Interviewer: The target is a response regulatory domain-containing protein from unclassified Candidatus Omnitrophota.

Target sequence: MRKKILIIDDDPDVSDLLTARLETFGYEIVSAQNGADGCTKVREVNPELIFLDVTFPGESGVEILKKLKSEMPTGVQKIPVIMLTSSEHLEKDCAAAGAAGYITKPFDLYQLKEILSKHVPAH

Starting binder: SEDRRKFLKIVGKLRAQVKNSDLFTKKERKDAYAGFEKADSPEVNTAGDFMDVLIYLHQVFNSHFKRNPGHPKEASQIKAIMKDIKDLVLSLR

A model of the two together, with the target as the first chain:
Amino acid sequence: MRKKILIIDDDPDVSDLLTARLETFGYEIVSAQNGADGCTKVREVNPELIFLDVTFPGESGVEILKKLKSEMPTGVQKIPVIMLTSSEHLEKDCAAAGAAGYITKPFDLYQLKEILSKHVPAH
Amino acid sequence: SEDRRKFLKIVGKLRAQVKNSDLFTKKERKDAYAGFEKADSPEVNTAGDFMDVLIYLHQVFNSHFKRNPGHPKEASQIKAIMKDIKDLVLSLR
């Protein structure tokens, strides 16, 4: 049974490419385009890890993270969330909101793979 | 390999777009050129390797587009080239 990862990112090309690549690592990937879609998908899928972009049109990824940590069932609130941030400057904000980690863009796949192996080993 | 040659030819179009544009910041140029150097590495030979380069480059150009919303012609040109790479890479899986 493949472990499930949720990616919350408004760019469909990034989501498609990450999905394709991470599936070759043995994960099942689900995508959401915004915070509302993300919250729906978390409840439907119950992923083992969430990648959450910080920047969205008209909303903040940090605010989406706060919503995920305050509005979900307690067991779902324990799901690790890794922030994909454009700036190291946001590290403290992400941690304060309950992020399990962060990766600064532009990242390479090695960084993503290390995070996955730590939180959600494919075996 | 022929796949690597096709990949690098399309990446060359992206390199030309960055070179000829006045809209890229110093940081954006540095990040883009790092991506082009990744593509040029002789270790980049498989569809997965090409995909990894493309994911990196998408992050650089997406940031650039968000900073330059008043320049849809440049964005459209770069996005078309990125789509050509995406189509190639996904066809090889």

Designer: Every structure and outcome here is a computed prediction, with no laboratory measurement behind it.

Interviewer: In helix 3 of the binder, Y56 rests against the target's P106. How would Y56F change the interaction?

Designer: It likely wouldn't change it, so the starting design stays the reference. F56 keeps P106 and also reaches the target's F107 and D108. The ring survives the mutation, and the hydroxyl seems dispensable.

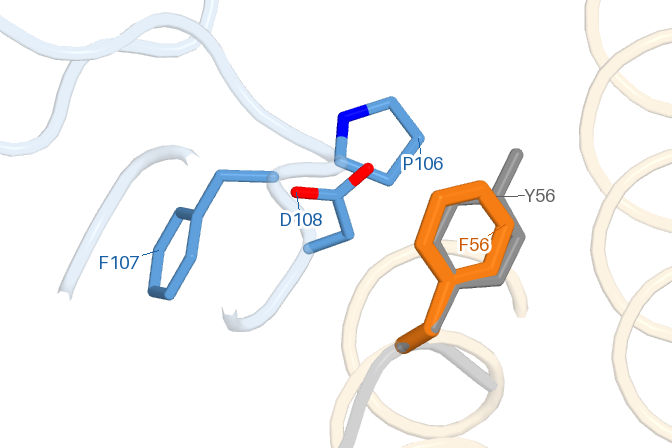
Y56F beside target P106, F107 and D108, with the old side chain gray, the new one orange and target residues blue. Each close-up shows one of several predicted models, with close polar atoms joined by dashes; the text counts only contacts that most of the models share.

Interviewer: The next step combines Y56F with A34R in helix 2 and S63M in helix 3. Neither A34 nor S63 has a steady contact. Is this a gain-of-binding variant?

Designer: Yes, it is predicted to gain binding, and it becomes the reference. M63 lies against the target's S86 and K105, R34 grazes P106, and F56 stays on P106. Methionine's longer reach may help, but Y56F alone is neutral and the other two arrive together, so neither can take the credit.

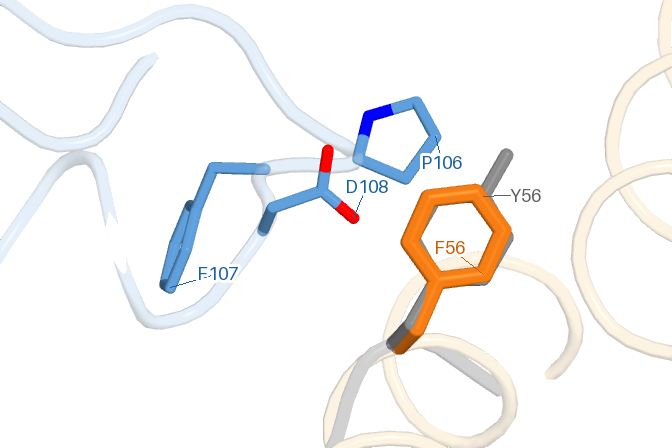
Y56F with target P106, F107 and D108.

Interviewer: The binder's Q59 touches target P106 and F107 and hydrogen-bonds to the F107 backbone. What would you expect from Q59M?

Designer: Expect weaker binding, so the reference stands. M59 touches K105, P106 and F107 but cannot make that hydrogen bond, and the binder's G48 loses its backbone bond to target R21. Those losses may contribute, though they don't prove either bond essential.

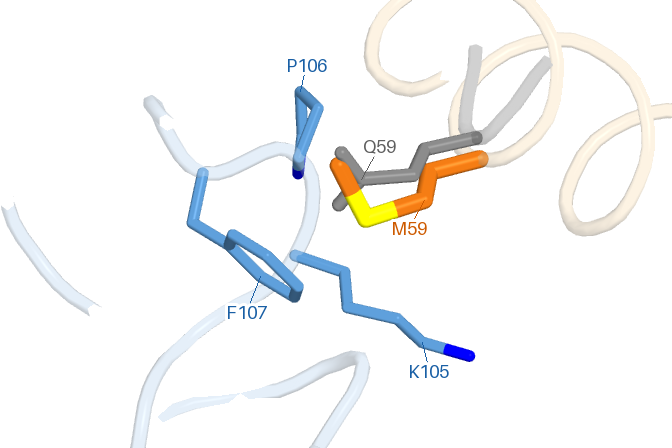
Q59M with target K105, P106 and F107.

Interviewer: Now D31E, D52E and H58I. The binder's D31 touches target P106, D52 contacts L109 and forms a salt bridge with R21, and H58 lies against D13 and V14. What does this do to the strength of the complex?

Designer: Nothing notable in the prediction, and the mutations aren't kept. Both glutamates preserve the old contacts, and E52 adds a salt bridge to target K113. I58 only brushes D11, D13, V14 and L17. Keeping the charges may preserve the fit, or gains and losses may cancel.

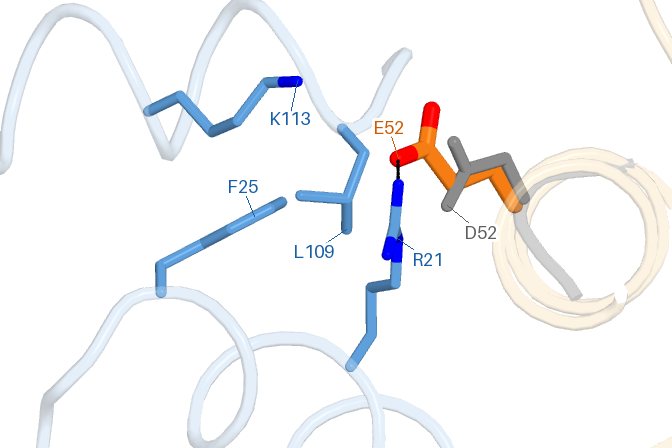
D52E with target R21, F25, L109 and K113.

Interviewer: The binder's F56 sits on target P106, H58 on D13 and V14, and M63 on S86 and K105. Briefly: F56T, H58N, M63F and binding?

Designer: Predicted binding is badly impaired, and the reference is unchanged. T56 and N58 make only glancing contacts, and F63 has no steady partner. The binder also loses the salt bridge from K38 to target D108 and the contact from I55 to L109. Loosening several places at once probably explains it, though no single mutation can be blamed.

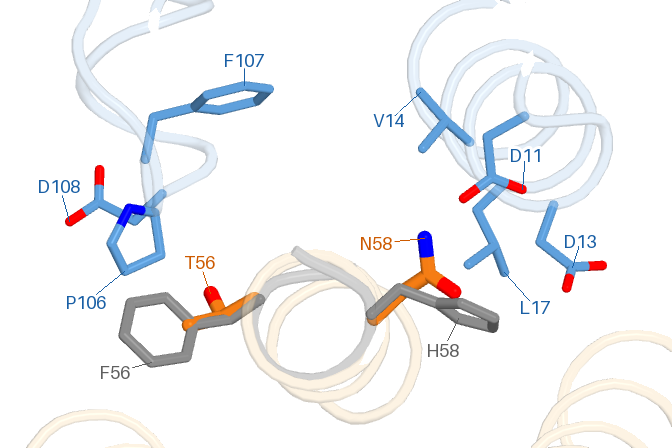
H58N and F56T with target D11, D13, V14, L17, P106, F107 and D108.

Interviewer: If M63Q alone replaced the methionine lying against target S86 and K105, would binding suffer?

Designer: No, it is predicted to hold steady, and M63 stays. Q63 just brushes S86, while the binder's H58 picks up target L17. Glutamine is similarly long and uncharged, which may be enough here.

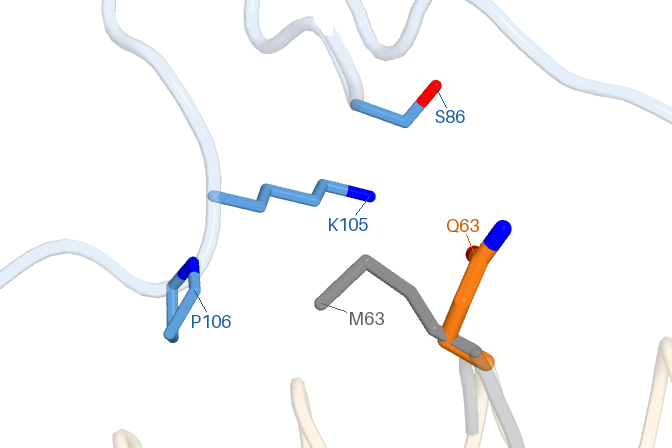
M63Q with target S86, K105 and P106.

Interviewer: The binder's N62 hydrogen-bonds to target D11. How would N62D change the interaction?

Designer: Probably very little, so N62 remains. D62 puts a negative charge near D11, which is normally unfavorable, but the binder's H58 now hydrogen-bonds to D11 and may compensate.

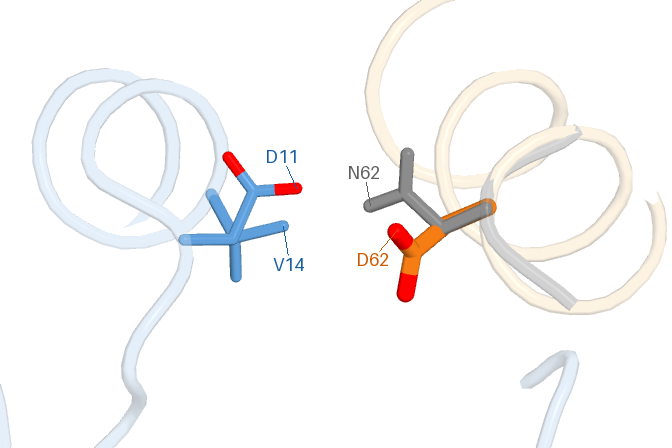
N62D with target D11 and V14.

Interviewer: Take D52E, L54F and F56I together. The binder's D52 meets target R21 and L109, L54 touches L17, and F56 touches P106. Should this count as a gain of binding?

Designer: No, it is predicted to lose a great deal, and it is dropped. E52 keeps the R21 salt bridge, and F54 touches D13 and L17. I56 meets D108 instead of P106, and the binder's K38 and G48 lose their bonds to D108 and R21. Both large losses so far replace the ring at 56 with a branched side chain. That suggests the ring matters, although other mutations accompany it each time.

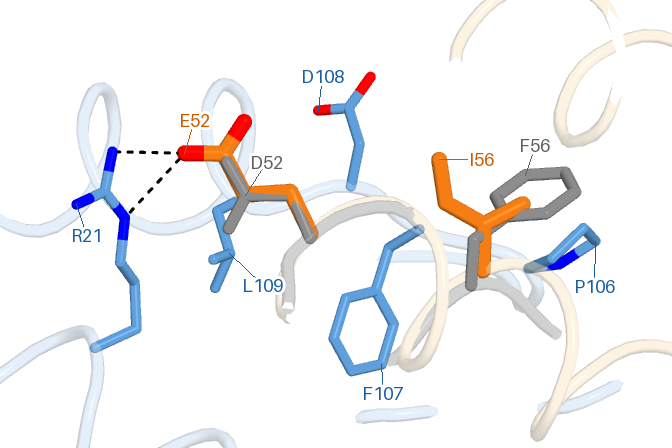
D52E and F56I with target R21, P106, F107, D108 and L109.

Interviewer: What would you expect from F56Y, restoring the binder's original residue against target P106?

Designer: Expect roughly unchanged binding, with F56 retained. Y56 still rests on P106. As in the first step, either ring seems to serve, plausibly because a flat aromatic face fits well against proline.

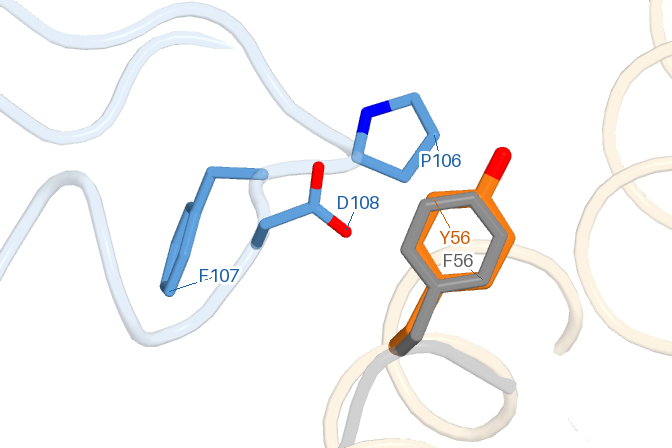
F56Y with target P106, F107 and D108.

Interviewer: Back to the binder's M63, against target S86 and K105. What does M63D do to the strength of the complex?

Designer: It weakens it in the model, so M63 stays. D63 hardly reaches either residue and forms no salt bridge with the lysine. Glutamine is tolerated despite its light contact, so the trouble may be aspartate's charge or shortness rather than polarity itself.

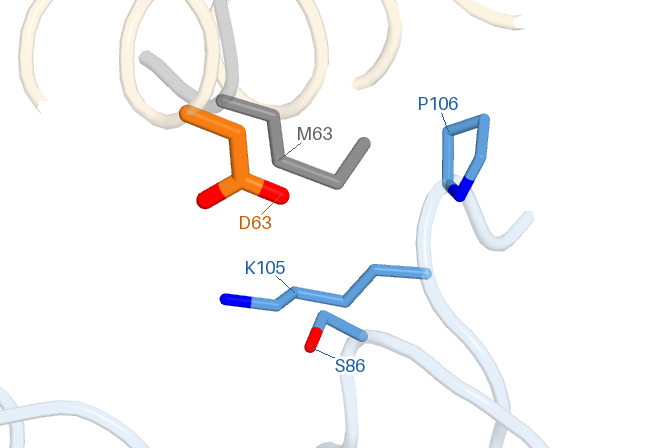
M63D with target S86, K105 and P106.

Interviewer: M51, in the binder's helix 3, lies across target L17, A20 and R21. Briefly: M51Y and binding?

Designer: The prediction is that it impairs it, so M51 is kept. Y51 touches the same three residues, but the binder's G48 loses its backbone bond to R21. A bulky, rigid ring may fit this helical surface less well than flexible methionine.

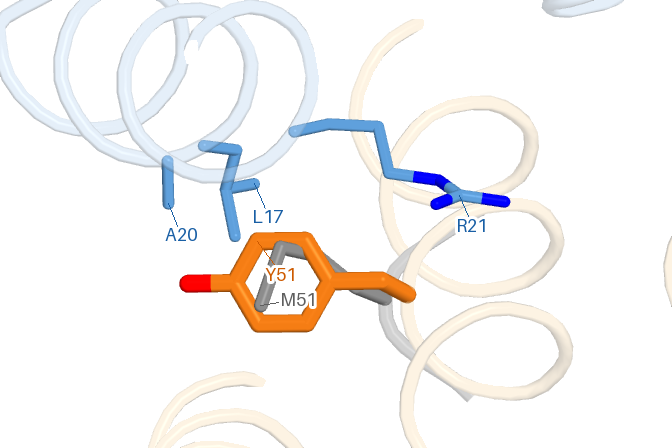
M51Y with target L17, A20 and R21.

Interviewer: The binder's G48 bonds through its backbone to target R21, M51 covers L17, A20 and R21, and N62 bonds to D11. With G48A, M51R and N62M, would binding suffer?

Designer: Yes, predicted binding suffers, and none is carried forward. A48 has no stable contact, R51 brings a positive charge close to R21, and M62 only skims D11 and D13. The binder's K66 gains a salt bridge to D11, but L54 and I55 lose contacts with target leucines. Repulsion and poorer packing are plausible causes, though the mutations can't be separated.

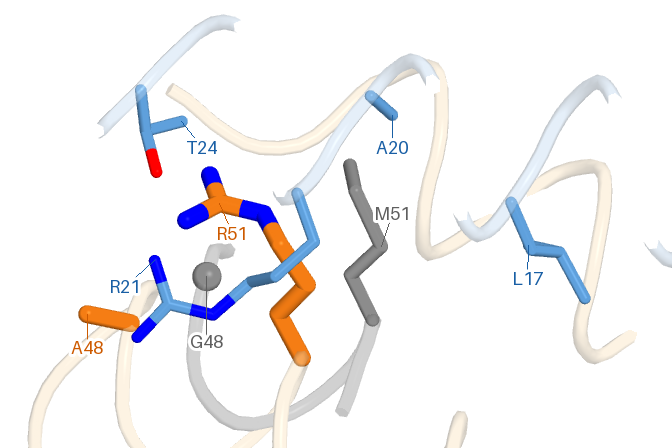
M51R and G48A with target L17, A20, R21 and T24.

Interviewer: The binder's H58 lies against target D13 and V14. How would H58Y change the interaction?

Designer: It is predicted to strengthen it, and this becomes the reference. Y58 settles against target L17. The binder's K66 gains a salt bridge to D11, and K86, in helix 4, gains contact with D16 and L17. Meanwhile G48 loses its bond to R21, L54 leaves L17 and I55 leaves L18, so those contacts are evidently not indispensable. The larger ring may cover the leucine better and help seat the lysines beside the acidic residues.

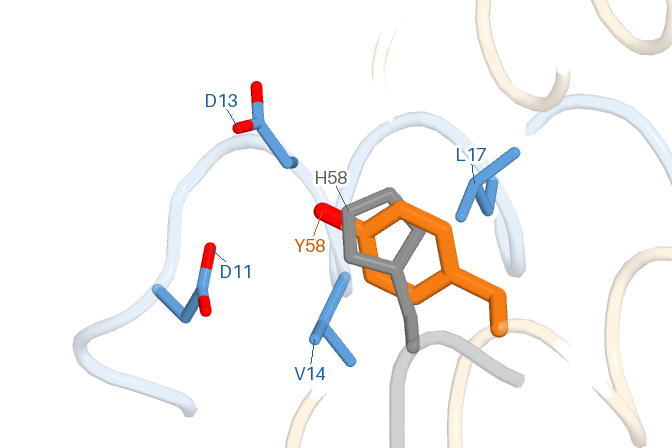
H58Y with target D11, D13, V14 and L17.

Interviewer: Now D52A, N62T and K86Q. The binder's D52 forms a salt bridge with target R21, N62 bonds to D11, and K86 bridges to both D13 and D16. Is this a gain-of-binding variant?

Designer: No, the predicted loss is large, and the H58Y design remains the reference. A52 only grazes L109, T62 only grazes D11, and Q86 hydrogen-bonds to D13 without a charge to pair with it. Losing salt bridges at two separate sites is the likely cause, but each mutation's share is unknown.

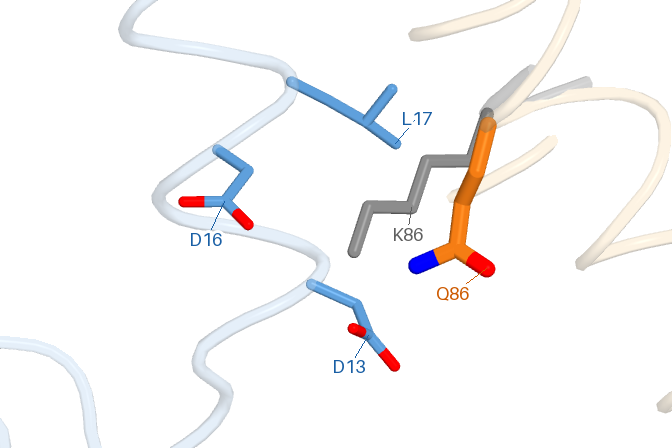
K86Q with target D13, D16 and L17.

Interviewer: In this reference, F56 touches target P106, F107 and D108, Y58 touches L17, and Q59 bonds to the F107 backbone. What would you expect from F56Y, Y58F and Q59L?

Designer: Expect about the same binding, so the reference holds. Y56 keeps P106 and F107, F58 touches D13 and L17, and L59 lies against V14, P106 and F107. Both rings are preserved, and leucine's contact with V14 may offset the missing hydrogen bond. Methionine at 59 lacks that contact and fares worse, though in a different background.

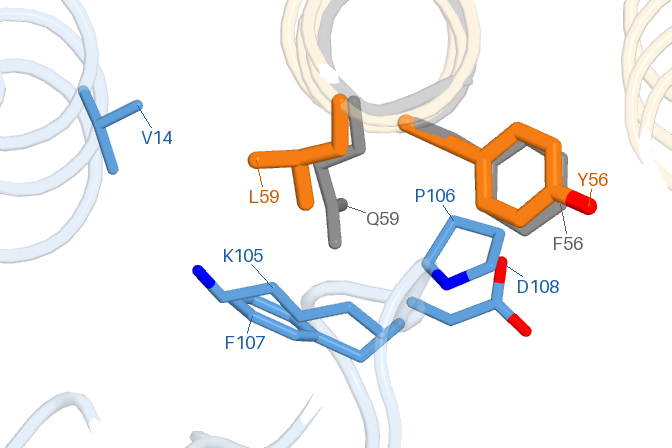
Q59L and F56Y with target V14, K105, P106, F107 and D108.

Interviewer: K66, in the binder's helix 3, forms a salt bridge with target D11. What does K66R do to the strength of the complex?

Designer: Nothing notable is predicted, and K66 stays. R66 pairs with the neighboring target D10 instead, apparently trading one salt bridge for a similar one.

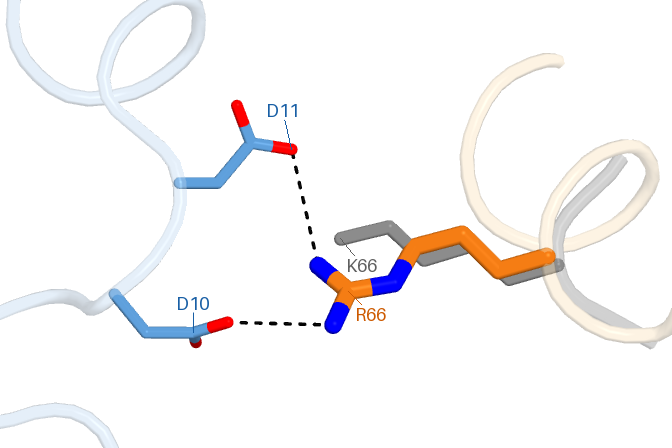
K66R with target D10 and D11.

Interviewer: Which design comes out best overall?

Designer: The one carrying A34R, Y56F, H58Y and S63M. Its predicted binding is far better than the starting design's, and its interface is modelled with confidence.

Final binder: SEDRRKFLKIVGKLRAQVKNSDLFTKKERKDAYRGFEKADSPEVNTAGDFMDVLIFLYQVFNMHFKRNPGHPKEASQIKAIMKDIKDLVLSLR

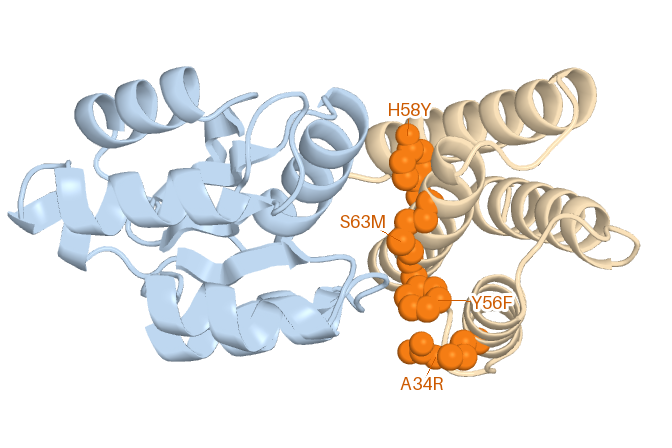
The final complex, with the target pale blue, the binder pale orange and side chains that differ from the start as orange spheres.

Interviewer: What does this target want from a binder?

Designer: The predictions favor a largely nonpolar center, carried by the binder's helix 3, with complementary charges around it. Against the target's L17, A20 and R21, they favor flexible methionine at 51, the retained I55 and an aromatic ring at 58, where tyrosine gives the only gain traced to a single mutation. Against the target's P106 loop, they favor phenylalanine or tyrosine at 56, glutamine or perhaps leucine at 59, and a long, uncharged side chain at 63.

Around that center, they favor an acid at binder position 52 for target R21, lysine at 86 for D13 and D16, and lysine or arginine at 66 for D11 or D10. The binder's K38 also pairs with D108, though it is never varied.

They disfavor tyrosine at 51, methionine at 59 and aspartate at 63. On the less certain evidence of combined mutations, they also argue against putting arginine at 51 beside target R21, giving up the ring at 56, or removing the charges at 52 and 86 together.